# Substitutions in a minibinder against a BrnT family toxin

The target is a BrnT family toxin from Enterobacterales, possibly a single domain of the protein.

Target sequence: MDICYDPDKDVKNRRKHGYSLADSALLDWDEMVVYEDNRQPFDEIRLIGLTYGLARLGNRIFSVCFTEHEEVYRIISLRLATRKEIQRYAET

The starting minibinder has 68 residues: NEEEEELRKQHQAIKEIRQLKDEAESEEEFAKRAQEIIEKYGVPSPDMGLIAWFIFERFVELLKKRSQ

The two are predicted to dock like this:
């Protein structure tokens, strides 16, 4: 699995949420609950993943927004999941 | 290391409780098997406990739907 991201978005994500987009490599992608992001029309399909953080990310549920092209995941944002997102993870 | 191993145990426990949501046929069975999972892997952190609580609530909802 390969991960990439826009450095400018990485800076914004660190300011807004306190996480680097590179931290997405420390997510448990095997246990991820994934669904399409329908909140706004986009030029490409965006996905939301909910899953555990590993290693220094600890025992928390994260929400990652990303796109996938030919097994490369472009990370758009990474933050802690909201309470409703944790509930969605648990119920799926 | 020990911290990574503890994290993996907690994740495995939640994975097993999520699977139990689909297997158990009663609240009593769920509670008993969930307790066994906690004894096997250790008491979960507060964040993992919240996840387990949501799984239980979903299980109860699903069980009620089956009885209707």
């Amino acid at each position: 699995m390969d991960i990439c991201y826009d450095p400018d978005k990485d800076v914004k994500n660190r300011r807004k949420h306190g996480y680097s987009l590179a931290d997405s490599a420390l997510l448990d992608w095997d246990e991820m609950v994934v669904y399409e992001d329908n909140r706004q029309p986009f030029d490409e399909i965006r996905l939301i993943g909910l899953t555990y953080g590993l290693a220094r990310l600890g025992n928390r549920i994260f929400s990652v927004c990303f796109t996938e092209h030919e097994e490369v995941y472009r990370i758009i944002s990474l933050r802690l999941a909201t309470r409703k997102e944790i509930q969605r993870y648990a119920e799926t | 290391n020990e911290e990574e191993e503890e994290l993996r145990k907690q994740h495995q426990a939640i994975k097993e409780i999520r699977q139990l949501k689909d297997e158990a046929e009663s609240e009593e069975e769920f509670a008993k098997r969930a307790q066994e999972i906690i004894e096997k892997y250790g008491v979960p952190s507060p964040d993992m406990g919240l996840i387990a609580w949501f799984i239980f609530e979903r299980f109860v909802e699903l069980l009620k739907k089956r009885s209707q």

The site on the target comprises loop residues D28 and E31, much of the stretch between strand residues Y52 and I61, and a helix bearing R83, I86, Q87, Y89, A90 and E91. All complexes here are modeled, and the binding outcomes are predictions drawn from them, not measurements.

Each mutant is made from the best design so far and compared with it. Below, residues belong to the binder unless assigned to the target.

## 1. S45->F/F54->L

S45->F in a loop and F54->L in helix 3 are together predicted to be deleterious. A small hydroxyl side chain becomes a ring, while another ring becomes aliphatic. Neither the start nor the mutant is placed reliably on the target, so contacts offer no explanation.

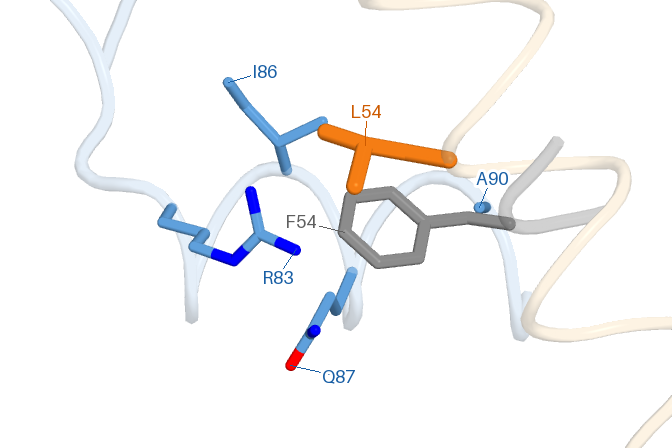
F54->L is shown with the old side chain in gray, the new one in orange, and target R83, I86, Q87 and A90 in blue. Throughout, dashed lines are the polar contacts of just the one model drawn; the discussion ignores those that don't recur across predictions.

## 2. R18->N/R58->Y

The calculation disfavors R18->N in helix 1 combined with R58->Y in helix 3. Both remove a positive charge, but the binding geometry remains uncertain and the cause cannot be traced.

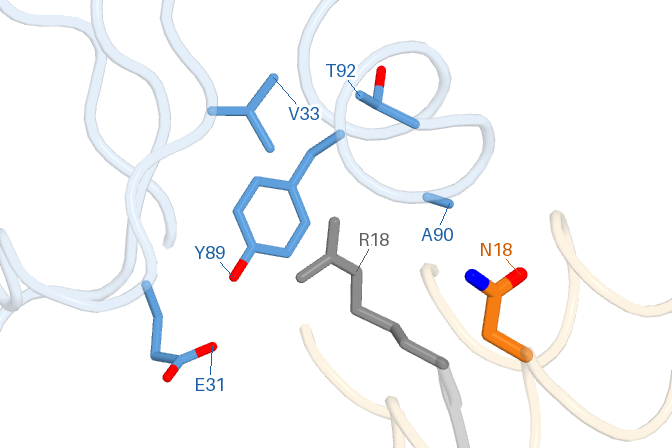
R18->N is shown with target E31, V33, Y89, A90 and T92.

## 3. K21->S/L50->V

K21->S/L50->V, which shortens side chains in helices 1 and 3, is disfavored. There is still no dependable complex to interpret, and the starting design stays.

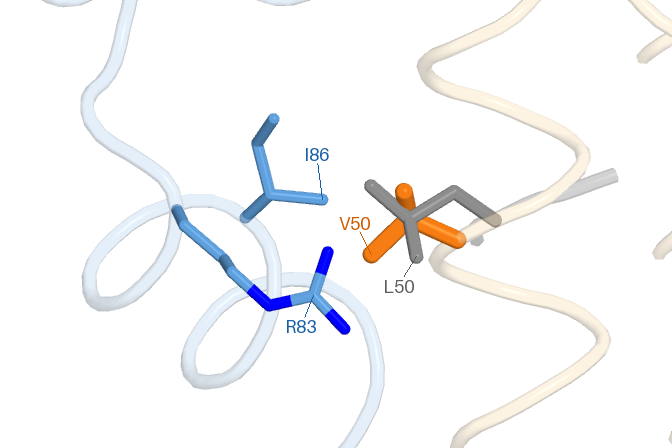
L50->V appears beside target R83 and I86.

## 4. F54->Y/R58->Q

F54->Y/R58->Q, both in helix 3, is predicted to be strongly beneficial. The binder now takes a well-defined position. Y54 lies against target R83 and Q87 and hydrogen-bonds to that arginine, while the neutral Q58 rests on target E91. Neither substitution can be credited alone, and both carry forward in the best design so far.

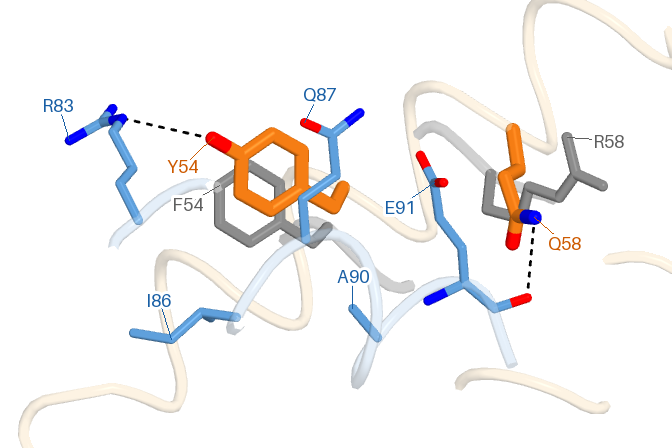
F54->Y/R58->Q is shown with target R83, I86, Q87, A90 and E91.

## 5. H11->K/I55->F

H11->K in helix 1 with I55->F in helix 3 is strongly disfavored. H11 hydrogen-bonds to target D28 and Y89. Lysine forms a salt bridge with the aspartate but loses the tyrosine, and I14 and R18 also let go of target Y89. Either residue at 55 touches target A90. Loosening around target Y89 may outweigh the contacts gained elsewhere.

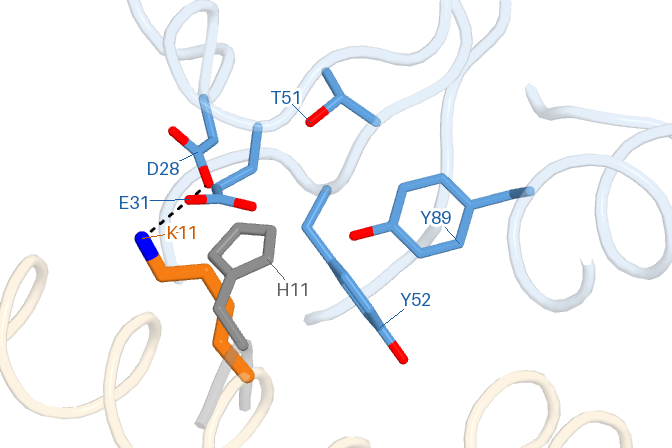
H11->K is drawn among target D28, E31, Y52 and Y89.

## 6. H11->R

On its own, H11->R is predicted to be deleterious. Arginine stays against target E31 and forms salt bridges with target D28 and D30, but gives up the hydrogen bond to target Y89. S45 also loses its bond to target Y52. The compact histidine ring seems to suit this acidic patch better than a long cation does.

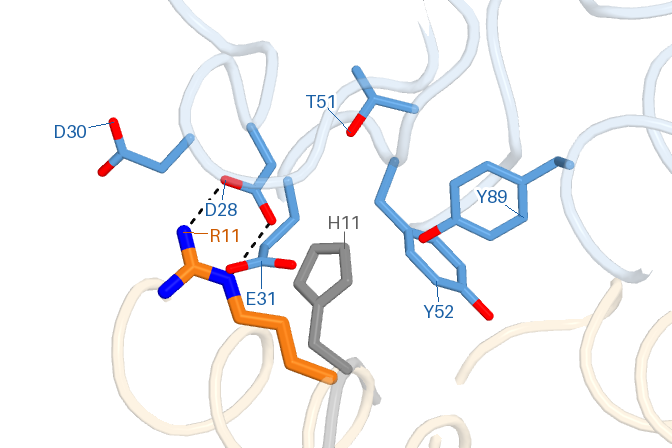
H11->R is drawn among target D28, D30, E31 and Y89.

## 7. S45->L/P46->L

The calculation strongly disfavors the loop mutant S45->L/P46->L. S45 hydrogen-bonds to target Y52 and the backbone of target N59, whereas leucine has no hydroxyl and makes no lasting contact. L46 still sits against target N59 and R60, as proline does. This points toward the lost serine, without isolating it.

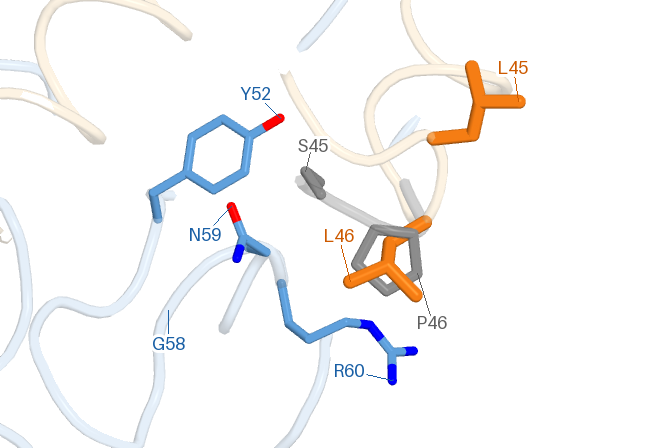
S45->L/P46->L is shown with target Y52, G58, N59 and R60.

## 8. R18->K/D47->F

Pairing R18->K with D47->F in helix 3 is predicted to be highly deleterious. R18 hydrogen-bonds to the target backbone at Y89 and A90. D47 forms a salt bridge with target R60 and a hydrogen bond to the backbone of target I61, neither of which a phenyl ring can supply. The mutant has no reliable placement, so its own contacts are unknown.

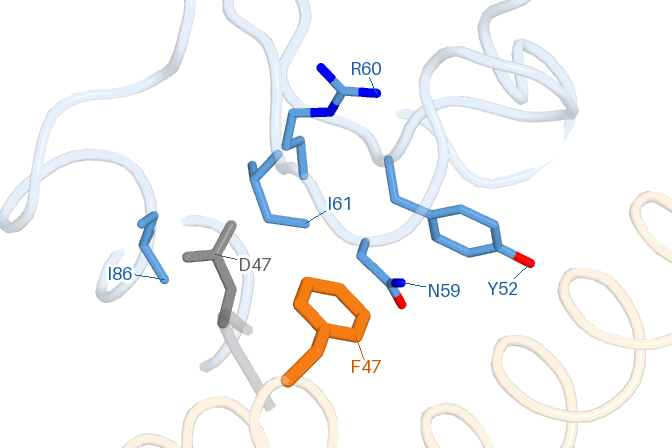
D47->F appears with target Y52, N59, R60, I61 and I86.

## 9. E6->S/I51->T

E6->S in helix 1 plus I51->T in helix 3 is strongly disfavored. E6 only grazes target A55 and N59, while I51 nestles among target Y52, I61, Y89 and A90. The mutant's position on the target becomes uncertain, plausibly because the smaller, polar threonine suits that hydrophobic pocket poorly.

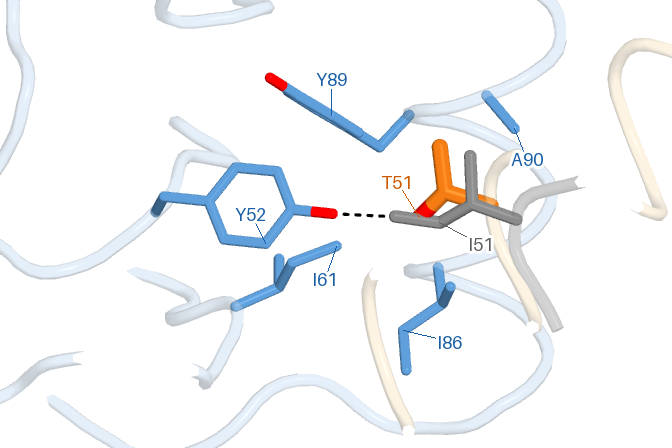
I51->T is drawn among target Y52, I61, I86, Y89 and A90.

## 10. H11->M/R18->M

The helix 1 mutant H11->M/R18->M is predicted to be strongly deleterious. M11 touches target E31 and Y52 but lacks histidine's hydrogen bonds to target D28 and Y89. M18 merely brushes target A90, without arginine's backbone bonds. Nonpolar contact apparently cannot replace these polar links.

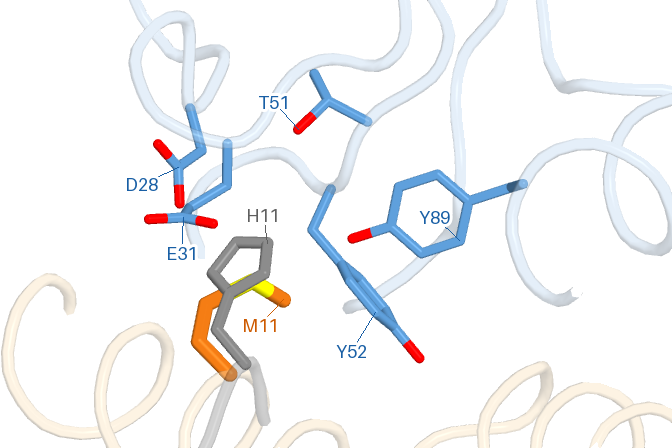
H11->M is shown with target D28, E31, Y52 and Y89.

## 11. E6->Q

E6->Q is predicted to be neutral. Glutamine skims target A55 and N59 just as glutamate does, suggesting that charge matters little at this edge. The substitution is not kept.

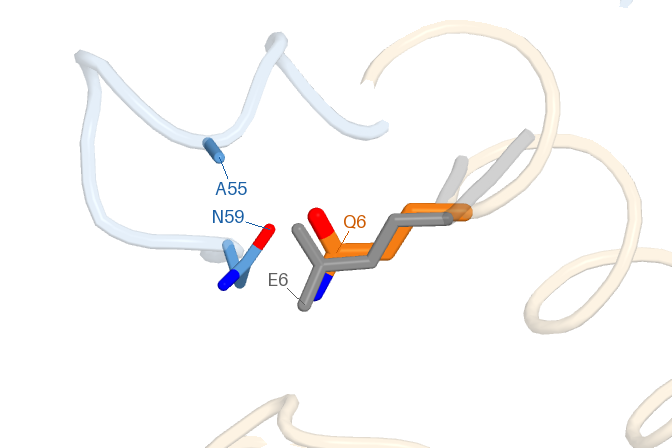
E6->Q appears beside target A55 and N59.

## 12. S45->T/I51->V

The calculation strongly disfavors S45->T/I51->V. Threonine keeps the bond to the backbone of target N59 but loses target Y52. Valine, one carbon shorter than isoleucine, reaches only target A90. Both positions thus release target Y52, and new contacts to that ring from H11 and M48 do not appear to compensate.

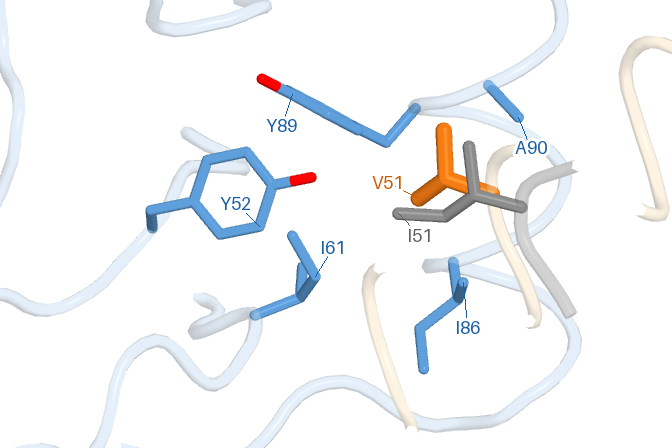
I51->V is drawn among target Y52, I61, I86, Y89 and A90.

## 13. W53->Y

W53->Y in helix 3 is favored by the calculation. Neither ring makes a persistent contact with the target, so the interface does not explain the gain. Y53 joins Y54 and Q58 in the best design so far.

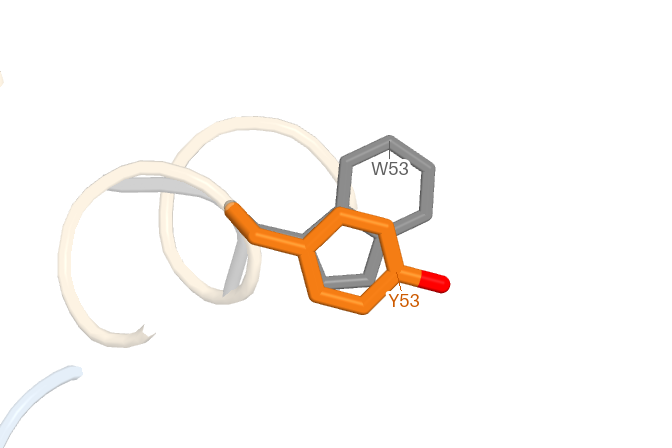
W53->Y is shown with no target residue near enough to draw.

## 14. P46->N

In the loop, P46->N is predicted to be deleterious. Proline rests against target N59 and R60, while asparagine holds no stable contact. Neighboring S45 also loses target Y52. The proline ring may both provide packing and keep the serine in position.

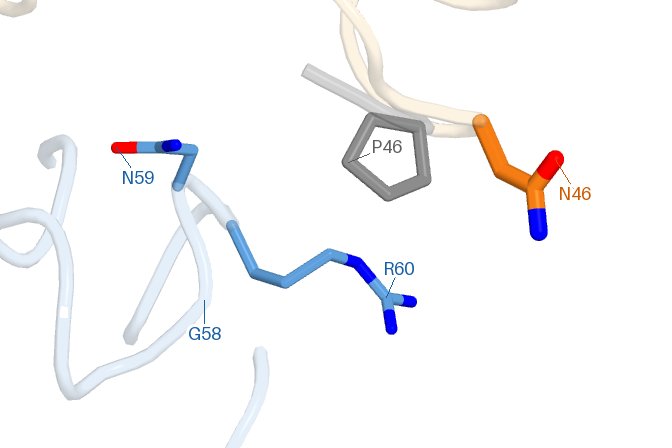
P46->N appears with target G58, N59 and R60.

## 15. P44->E/Y54->F

P44->E in the loop with Y54->F in helix 3 is predicted to be beneficial. Position 44 goes from resting on target N59 to scarcely reaching it. F54 gives up the hydrogen bond to target R83 but lies against target R83, I86, Q87 and A90. This broader nonpolar contact may explain the gain, though E44 could contribute. Both carry forward, returning position 54 to its starting residue.

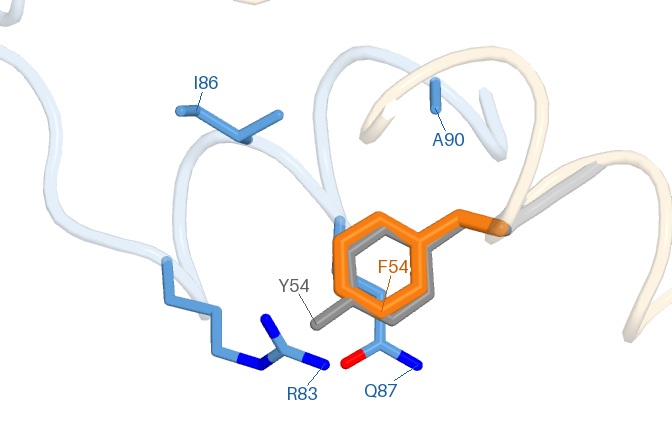
Y54->F is shown with target R83, I86, Q87 and A90.

## 16. H11->N/D47->G

H11->N/D47->G is heavily disfavored. In the best design so far, H11 hydrogen-bonds to target D28, and D47 engages target R60, I61 and I86. Asparagine has a shorter reach and glycine removes the carboxylate entirely, which may be why the mutant has no dependable binding geometry.

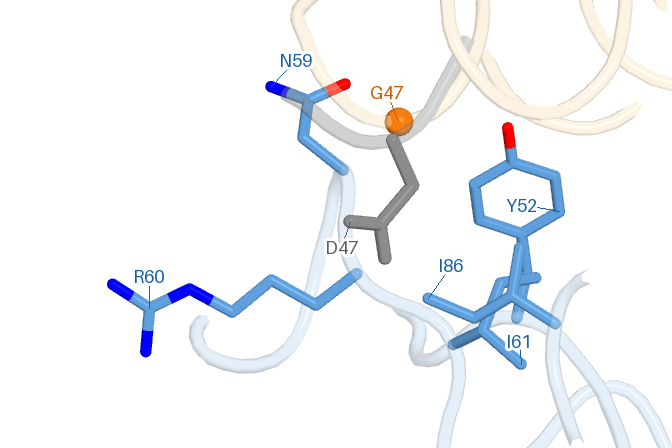
D47->G appears with target Y52, N59, R60, I61 and I86.

## 17. S45->T/Q58->E

Together, S45->T and Q58->E are predicted to be strongly deleterious. Threonine here retains none of serine's steady contacts. Q58 hydrogen-bonds to the backbone of target E91, whereas glutamate loses that bond and brings a negative charge close to the acidic side chain. Repulsion and the detached serine position probably both contribute.

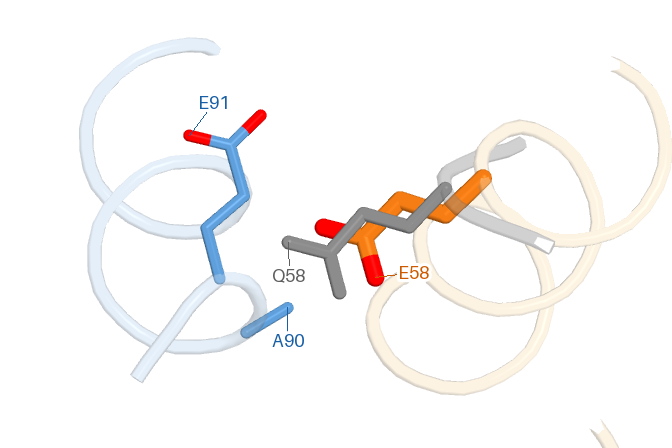
Q58->E is drawn beside target A90 and E91.

## 18. R18->V/L50->F

The calculation strongly disfavors R18->V/L50->F. Valine cannot reproduce arginine's bonds to the target backbone at Y89 and A90, while F50 touches target R83 and I86 as leucine does. Losing arginine is the more evident cost, although added bulk at 50 may also matter.

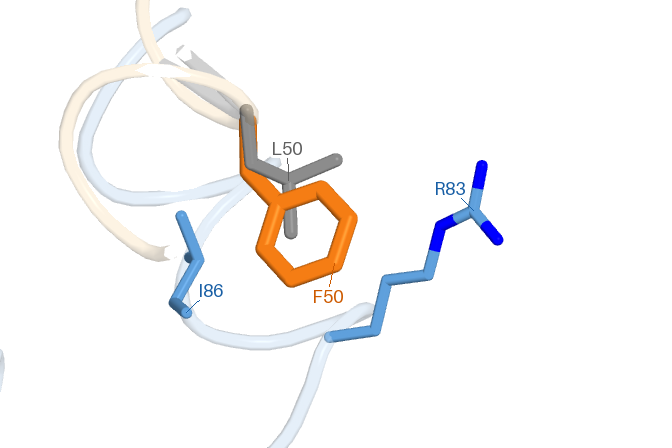
L50->F appears beside target R83 and I86.

## 19. P46->Q/Y53->E

P46->Q/Y53->E is predicted to be highly deleterious. Glutamine loses proline's contacts with target N59 and R60, and E3 releases target A55 and R56. Either residue at 53 only grazes target R83. The loss at 46 resembles that in mutant 14, but the contacts leave the role of E53 unclear.

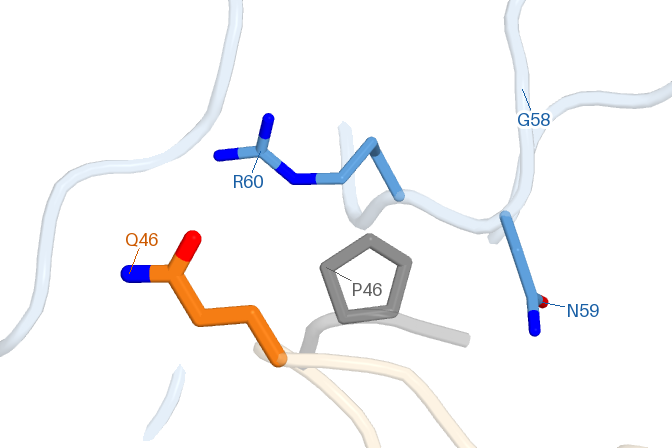
P46->Q is shown with target G58, N59 and R60.

## What the target wants from a binder

The best design overall is mutant 15, which differs from the start by P44->E/W53->Y/R58->Q. It is strongly favored over the start and has a confidently modeled interface.

Final sequence: NEEEEELRKQHQAIKEIRQLKDEAESEEEFAKRAQEIIEKYGVESPDMGLIAYFIFEQFVELLKKRSQ

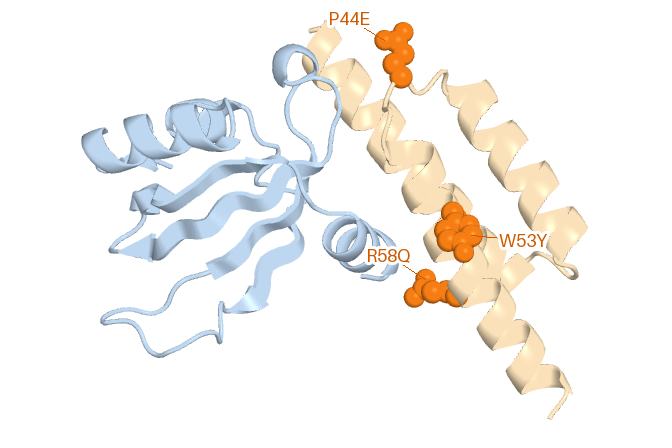
The final complex shows the target in pale blue, the binder in pale orange, and side chains that differ from the start as orange spheres.

In helix 1, the predictions favor histidine at 11 against target D28 and E31, and arginine at 18 to reach the target backbone at Y89 and A90. E3, L7, Q10 and I14 extend this face but are not varied. In the loop, they favor the small hydroxyl of S45 and the rigid P46, which together meet target Y52, N59 and R60.

In helix 3, they favor aspartate at 47 opposite target R60, followed by a hydrophobic face of L50, I51, F54 and I55. A neutral amide at 58 suits target E91. Tyrosine is preferred to tryptophan at 53, for reasons the contacts do not reveal.

The predictions argue against a long cation at 11 and against replacing P46 with a polar amide. On the less direct evidence of paired substitutions, they also disfavor removing R18 or D47, enlarging S45, shrinking I51, and placing an acid beside target E91.